Q: The target is an animal RNA helicase, possibly just one domain of it: MEVFVDDETKLTLHGLQQYYCKLKDSEKNRKLFDLLDVLEFNQVVIFVKSVNRCVALSQLLVEQNFPAIAIHRGMTQEERLSRYQQFKDFQRRILVATNLFGRGMDIERVNIVFNYDMPEDSDTYLHRVARAGRFGTKGLAITFVSDETDAKTLNEVQDRFEVNVAELPDEIDISSYIEQSR

The starting design is a 63-residue minibinder: QSFFFFLLLFLFKYADFLDESEFRELLEKQREYRREGPYTREEFEELFREFYDLLREFIRRNQ

Computed backbone of the complex, before any changes:
Amino acid sequence: MEVFVDDETKLTLHGLQQYYCKLKDSEKNRKLFDLLDVLEFNQVVIFVKSVNRCVALSQLLVEQNFPAIAIHRGMTQEERLSRYQQFKDFQRRILVATNLFGRGMDIERVNIVFNYDMPEDSDTYLHRVARAGRFGTKGLAITFVSDETDAKTLNEVQDRFEVNVAELPDEIDISSYIEQSR
Amino acid sequence: QSFFFFLLLFLFKYADFLDESEFRELLEKQREYRREGPYTREEFEELFREFYDLLREFIRRNQ
């Protein structure tokens, strides 16, 4: 079954640099930490598939002195909004989250979106990566692909949205995904 | 700090085999170990064995 994708959605995604990393699940943490060390950003969102992974990954990041905070579907709305305010105020510049769309929370634009865990389907992919490309601004989306199911979802994304999601190059032009604030 | 970070990595690896209460119990245990140091090498080995045994028991319950 195929869903029509309007021209505004296609323009949003085409204004966004989208890459994947093929790796084993056990390699994701090291790759994430390495990328966070070399990429320039004001704010980053990292999407994970479960509450437990969200809590654990945020703690691993904090232990490595990354300014991370977790928001997940297991929290009350009041706690999610409080933590989101800390993220919005740059008290914590890295948000680790489960999917929150449809739960009364709209995550504003960020420089980089990570799909640490591949989303379940192309709709979820769009909702996540649009945080970086929302309203047509520059952004970067990096998706970890660790098994055949992940690869199938990536193919569905590329087919449905008519985009090419390339393997992440060794060097990324920072000016291509970050807007400098004045 | 590397032992306690290793426990977090280990807990993360098995996070989806645990319910949320079991996960929280192990996470709190890791935090307690961290607060109560320092330890001898033999004590680290005992802490890891205790942590690992509890983790394996939780995983078995959820199979």

How does it sit?

A: All structures and binding effects here are model predictions, untested by experiment. The binder's first helix lays Phe5, Leu8, Leu9 and Phe12 around the target's Leu60. Further along, the binder's Ala15, Asp16 and Leu18 make polar contacts with the target's Lys49, Ser50, Asn52 and Arg53. Its second helix adds Glu20, Phe23 and Arg34. This design is the first parent.

Q: The binder's Phe5 rests on the target's Phe33, Leu60, Glu63 and Gln64, and its Phe12 on Asn29, Arg53, Ala56, Leu57, Leu60 and Tyr116. Does F5L+F12I raise, lower or preserve predicted binding?

A: Lowers it sharply, leaving no reliable pose. Smaller aliphatic side chains probably cannot cover what the rings did.

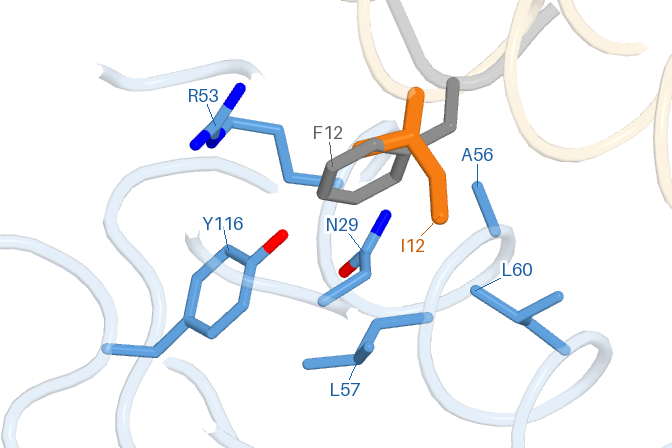
F12I by the target's Arg53, Ala56, Leu57 and Leu60, with the old side chain gray, the new one orange and target residues blue. In every panel, a dashed line is a polar contact in that particular model; the discussion ignores those that don't recur across predictions.

Q: The binder's Ala15 nestles against the target's Asn52 and hydrogen-bonds to it through the backbone, while its Glu20 touches the target's Val51. True or false: A15G+E20N would favor predicted binding.

A: False; it would disfavor it. The placement becomes uncertain. Glycine may loosen the helix, and asparagine may fall short of Val51.

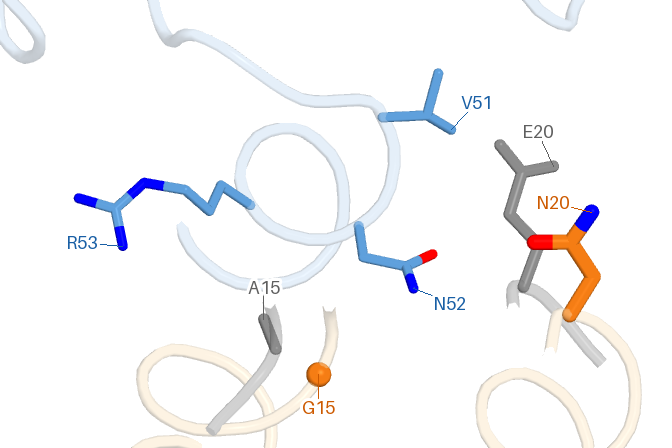
A15G and E20N with the target's Val51, Asn52 and Arg53.

Q: A15D+R34K changes that same binder alanine and the arginine that forms a salt bridge with the target's Glu63. Any predicted binding penalty?

A: Yes, a large one, with no dependable pose. Lysine keeps the charge, so the likelier trouble is aspartate crowding Asn52, though neither change is isolated.

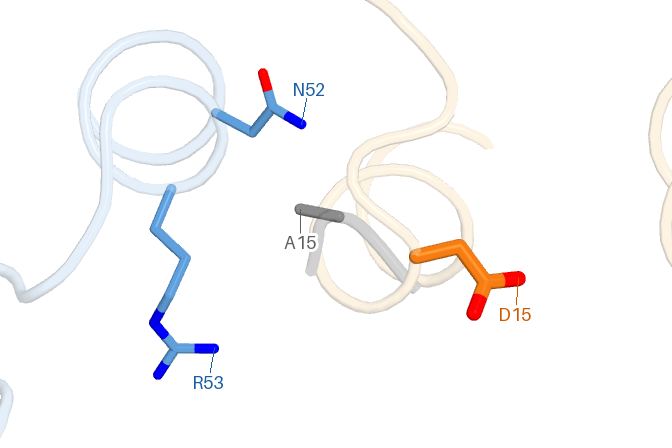
A15D laid onto the parent's pose, beside the target's Asn52 and Arg53.

Q: The backbone of the binder's loop residue Leu18 bonds to the target's Asn52, and its Phe23 covers Asn52, Val55 and Ala56. Which way does predicted affinity move with L18N+F23D?

A: Steeply downward, and the pose is unresolved. Aspartate probably suits the nonpolar Val55 and Ala56 poorly, and asparagine may unsettle the loop.

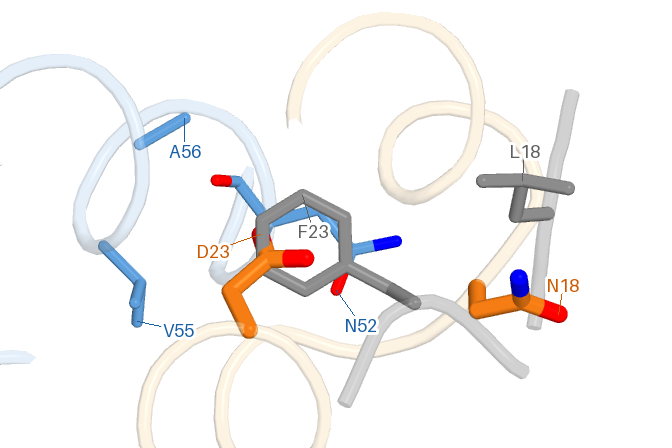
F23D and L18N laid onto the parent's pose, near the target's Asn52, Val55 and Ala56.

Q: F12R+D16S replaces the binder's central ring and an aspartate that pairs with the target's Lys49 and Arg53 and hydrogen-bonds to Ser50. Is modelled binding raised, lowered or preserved?

A: Greatly lowered, with no trustworthy placement. The variant adds a positive charge near the target's Arg53 and removes a negative one, probably spoiling both packing and charge pairing.

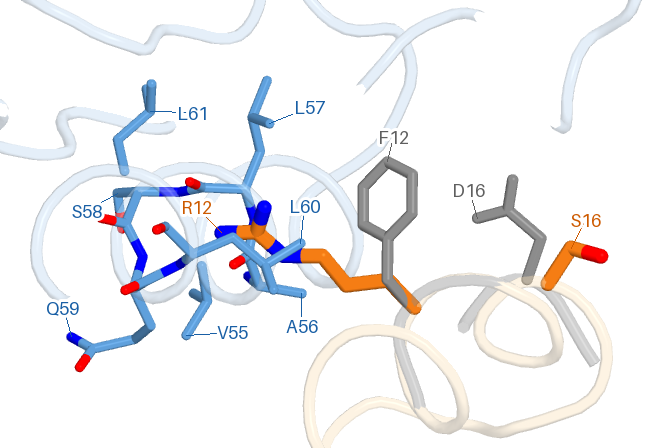
F12R and D16S laid onto the parent's pose, with the target's Val55 through Leu61.

Q: The binder's Leu9 leans on the target's Leu60, and its Asp19 grazes the target's Asn52. True or false: L9F+D19N would help predicted binding.

A: False; it would hurt, and the pose is uncertain. A ring may be too bulky here, or the loop may miss its aspartate.

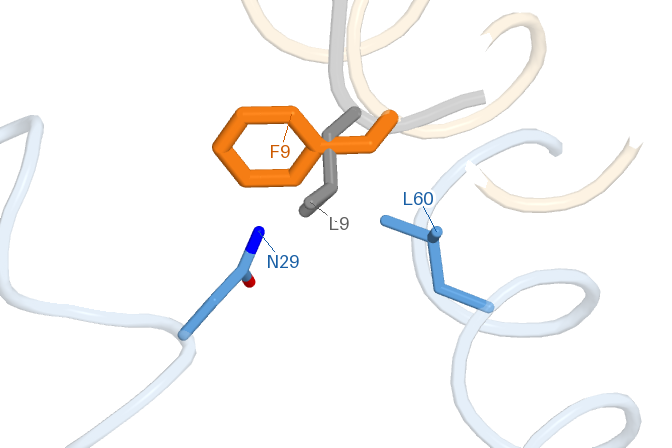
L9F near the target's Asn29 and Leu60.

Q: The binder's Phe4 has no steady target contact, while its Leu8 lies against the target's Gln59, Leu60 and Glu63. Any predicted penalty from F4M+L8A?

A: None; it's a bonus, and this becomes the parent. Met4 brushes Glu63, Ala8 keeps Leu60, and the binder's Gln30 gains a hydrogen bond to Gln59. The binder's Phe5 loses Glu63, and its Asp16 loses the Lys49 salt bridge. Less bulk may let the helices settle differently.

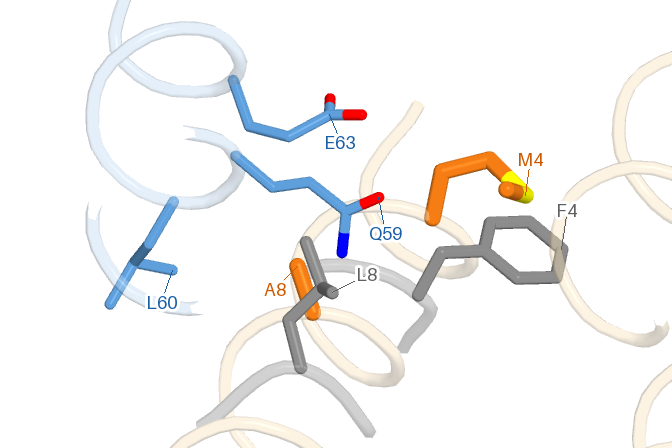
L8A and F4M by the target's Gln59, Leu60 and Glu63.

Q: The binder's Asp19 skims the target's Asn52, and Glu46, in its third helix, is off the interface. Where does expected affinity go with D19T+E46R?

A: Upward, so both changes carry forward. Thr19 still only skims Asn52, and Arg46 makes no steady contact. The binder's Asp16 regains the target's Lys49, and the target's Arg53 trades the binder's Phe12 for Ala15. Any benefit is probably indirect.

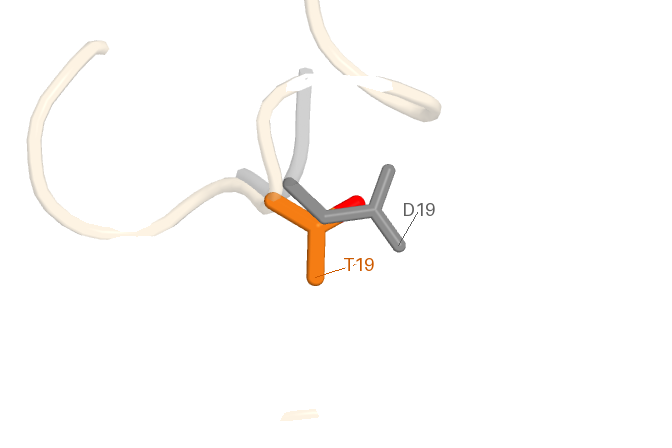
D19T, with no target residue close enough to draw.

Q: The binder's Phe23 covers the target's Asn52, Val55 and Ala56, its Glu25 has no steady partner there, and its Gln30 bonds to Gln59. Does F23V+E25R+Q30M raise, lower or preserve predicted binding?

A: Raises it, giving a new parent. Val23 keeps only Asn52, Arg25 stays clear, and Met30 lightly meets Gln59 and Glu63. The binder's Leu27 now reaches Gln59, while the Ala15 contact with Arg53 and the Asp16 bridge to Lys49 lapse. Perhaps a smaller residue 23 lets the second helix approach, but no change can be credited alone.

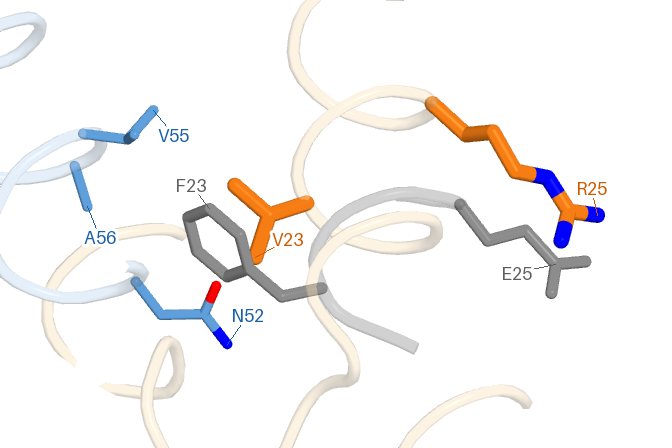
F23V and E25R, with the target's Asn52, Val55 and Ala56.

Q: The binder's Leu9 sits on the target's Leu60, and its Val23 on the target's Asn52. True or false: L9V+V23G would favor modelled binding.

A: False; it would strongly disfavor it. Val9 still meets Leu60, but Gly23 hardly reaches Asn52. The binder's Met4, Leu11 and Ala15 gain contacts with the target's Glu63, Ala56 and Arg53, respectively, without compensating. Both new residues are smaller and poorer helix formers, which may explain the drop.

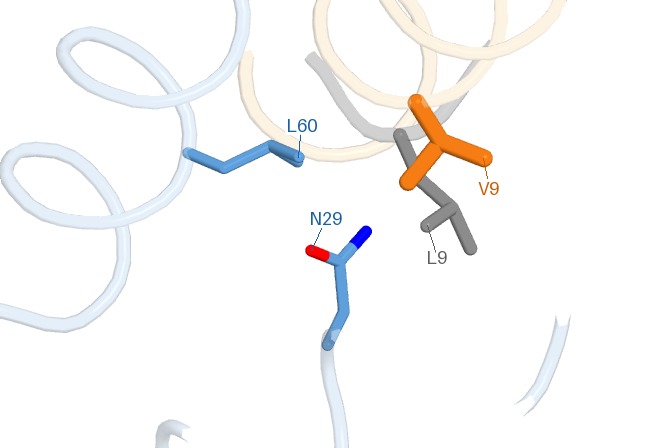
L9V near the target's Asn29 and Leu60.

Q: The binder's Met4 brushes the target's Glu63, and its Phe5 lies among the target's Phe33, Leu60, Glu63 and Gln64. Any predicted penalty from M4Y+F5H?

A: Yes, a heavy one. Tyr4 likewise just brushes Glu63, but His5 retains only Gln64. The more polar ring probably suits Phe33 and Leu60 badly.

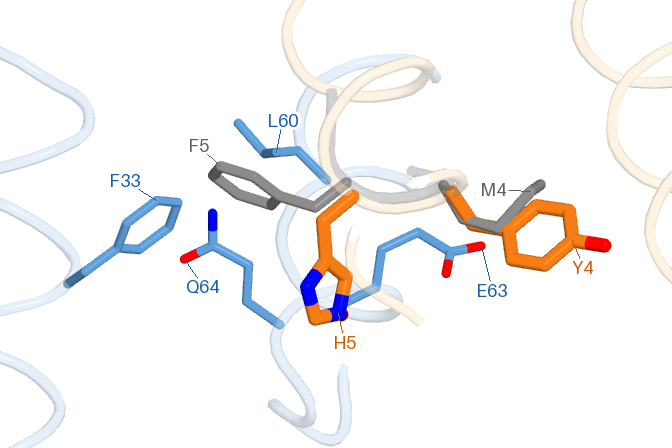
F5H and M4Y with the target's Phe33, Leu60, Glu63 and Gln64.

Q: Phe44 and Phe58, in the binder's third helix, have no lasting target contact. Which way does computed affinity move with F44E+F58A?

A: Upward, and this is the new parent. Neither replacement engages the target, so the contacts don't explain the gain.

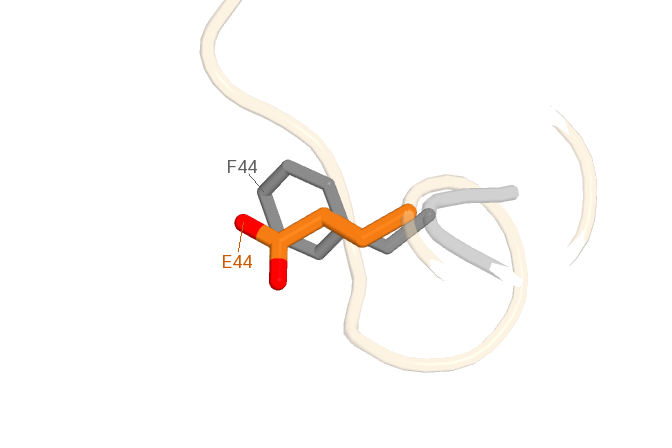
F44E, with no target residue near enough to show.

Q: The binder's Leu18 has its backbone bond to the target's Asn52, and its Arg34 bridges to the target's Glu63. Does L18M+R34D raise, lower or preserve expected binding?

A: Lowers it. Met18 keeps the backbone bond, but Asp34 loses contact. Swapping an attraction to Glu63 for a like charge is the probable cause.

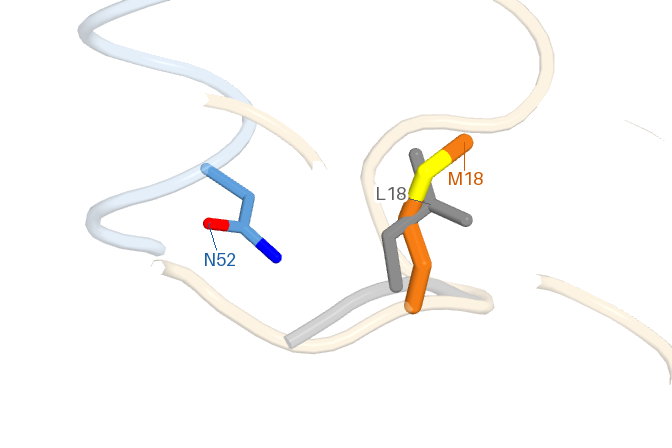
L18M beside the target's Asn52.

Q: Neither Leu7 in the binder's first helix nor Arg56 in its third steadily touches the target. True or false: L7M+R56M would favor predicted binding.

A: True, and both are kept. The methionines also stay off the target, so the contacts offer no reason.

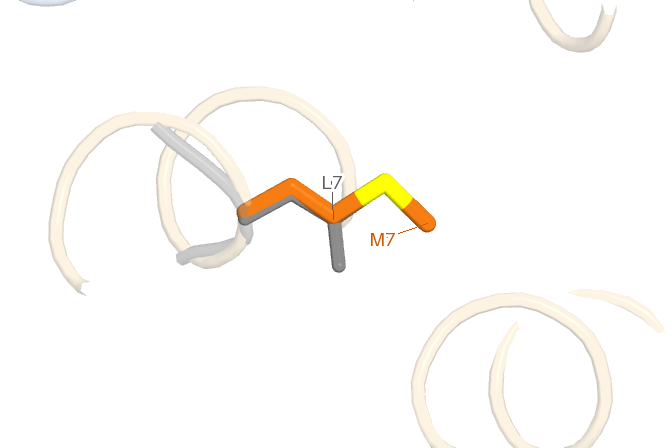
L7M, with no target residue within drawing range.

Q: The binder's Glu36, in its second helix, and Asp53, in its third, lie outside the interface. Any predicted penalty from E36G+D53R?

A: None, and no real bonus either, so the parent stays. Neither new residue engages the target.

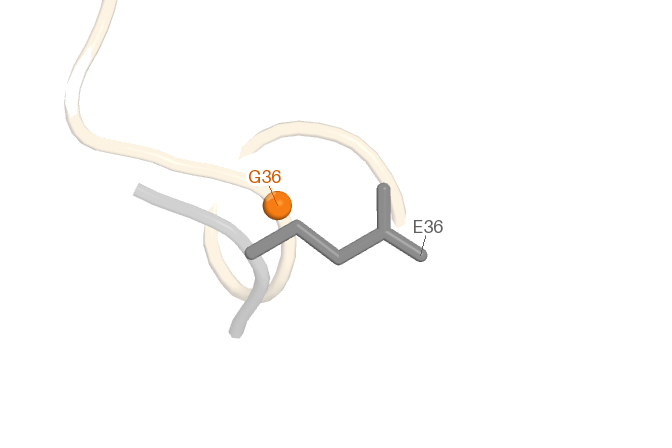
E36G, with no target residue close enough to appear.

Q: The binder's Phe17 and Tyr52 make no steady target contact. Where does modelled affinity go with F17K+Y52R?

A: Essentially nowhere, and the parent stands. The new charges find no partners on the target.

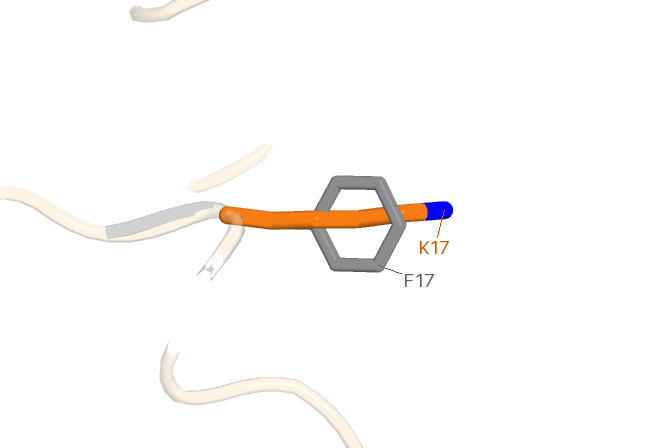
F17K, with no target residue near enough to draw.

Q: Phe51 and Ile59 of the binder's third helix are also off the interface. Does F51Y+I59V raise, lower or preserve predicted binding?

A: Roughly preserves it, so the changes are dropped. These conservative replacements stay clear of the target, although the binder's Leu11 settles onto the target's Ala56.

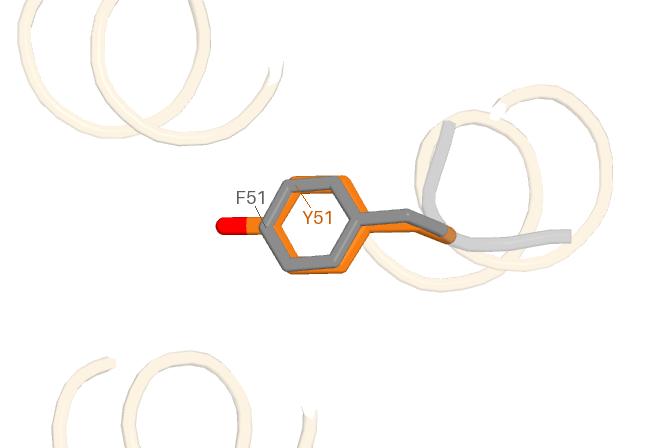
F51Y, with no target residue in range.

Q: The binder's Leu11 only grazes the target's Ala56, as its Thr19 does the target's Asn52. True or false: L11Q+T19S would favor predicted binding.

A: False; it would strongly disfavor it, leaving no reliable pose. Such light contacts hardly explain that; these residues may support the binder's own shape.

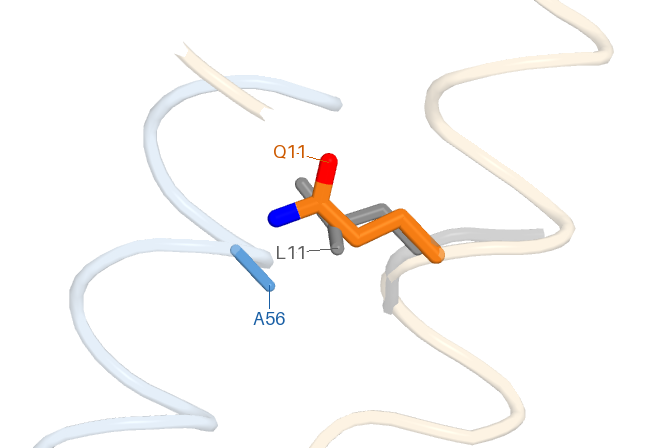
L11Q beside the target's Ala56.

Q: Which design comes out best?

A: The one carrying F4M+L7M+L8A+D19T+F23V+E25R+Q30M+F44E+E46R+R56M+F58A. Its interface is confidently modelled, and it is predicted to bind far better than the start.

Its sequence is: QSFMFFMALFLFKYADFLTESEVRRLLEKMREYRREGPYTREEEERLFREFYDLLMEAIRRNQ

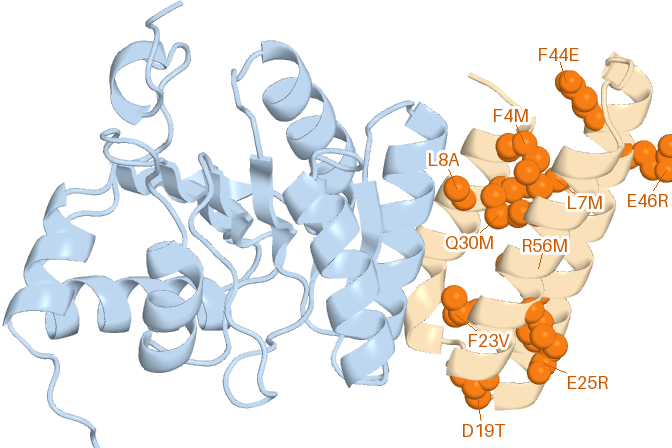
The final complex, with the target pale blue, the binder pale orange and side chains that differ from the start as orange spheres.

Q: What does this target want from a binder?

A: The predictions favor a nonpolar face around the target's Leu60, with phenylalanine at binder positions 5 and 12 and leucine at 9. Phe5 reaches the target's Phe33, and Phe12 its Ala56, Leu57 and Tyr116. Alanine suffices at binder position 8.

At the polar end, they favor a small binder Ala15 against the target's Asn52, backbone bonds to that asparagine from binder positions 15 and 18, and the binder's Asp16 by the target's Ser50 and Arg53. On the binder's second helix, Glu20 meets the target's Val51, a compact Val23 meets Asn52, Leu27 covers Val55 and Gln59, and Met30 and a positively charged Arg34 meet Glu63.

They disfavor variants with smaller or polar residues at binder positions 5 and 12, glycine or aspartate at 15 and 23, phenylalanine or valine at 9, a negative charge at 34, or glutamine at 11. Changes away from the interface can also help predicted binding. Since every variant combines changes, each single-position preference remains an inference.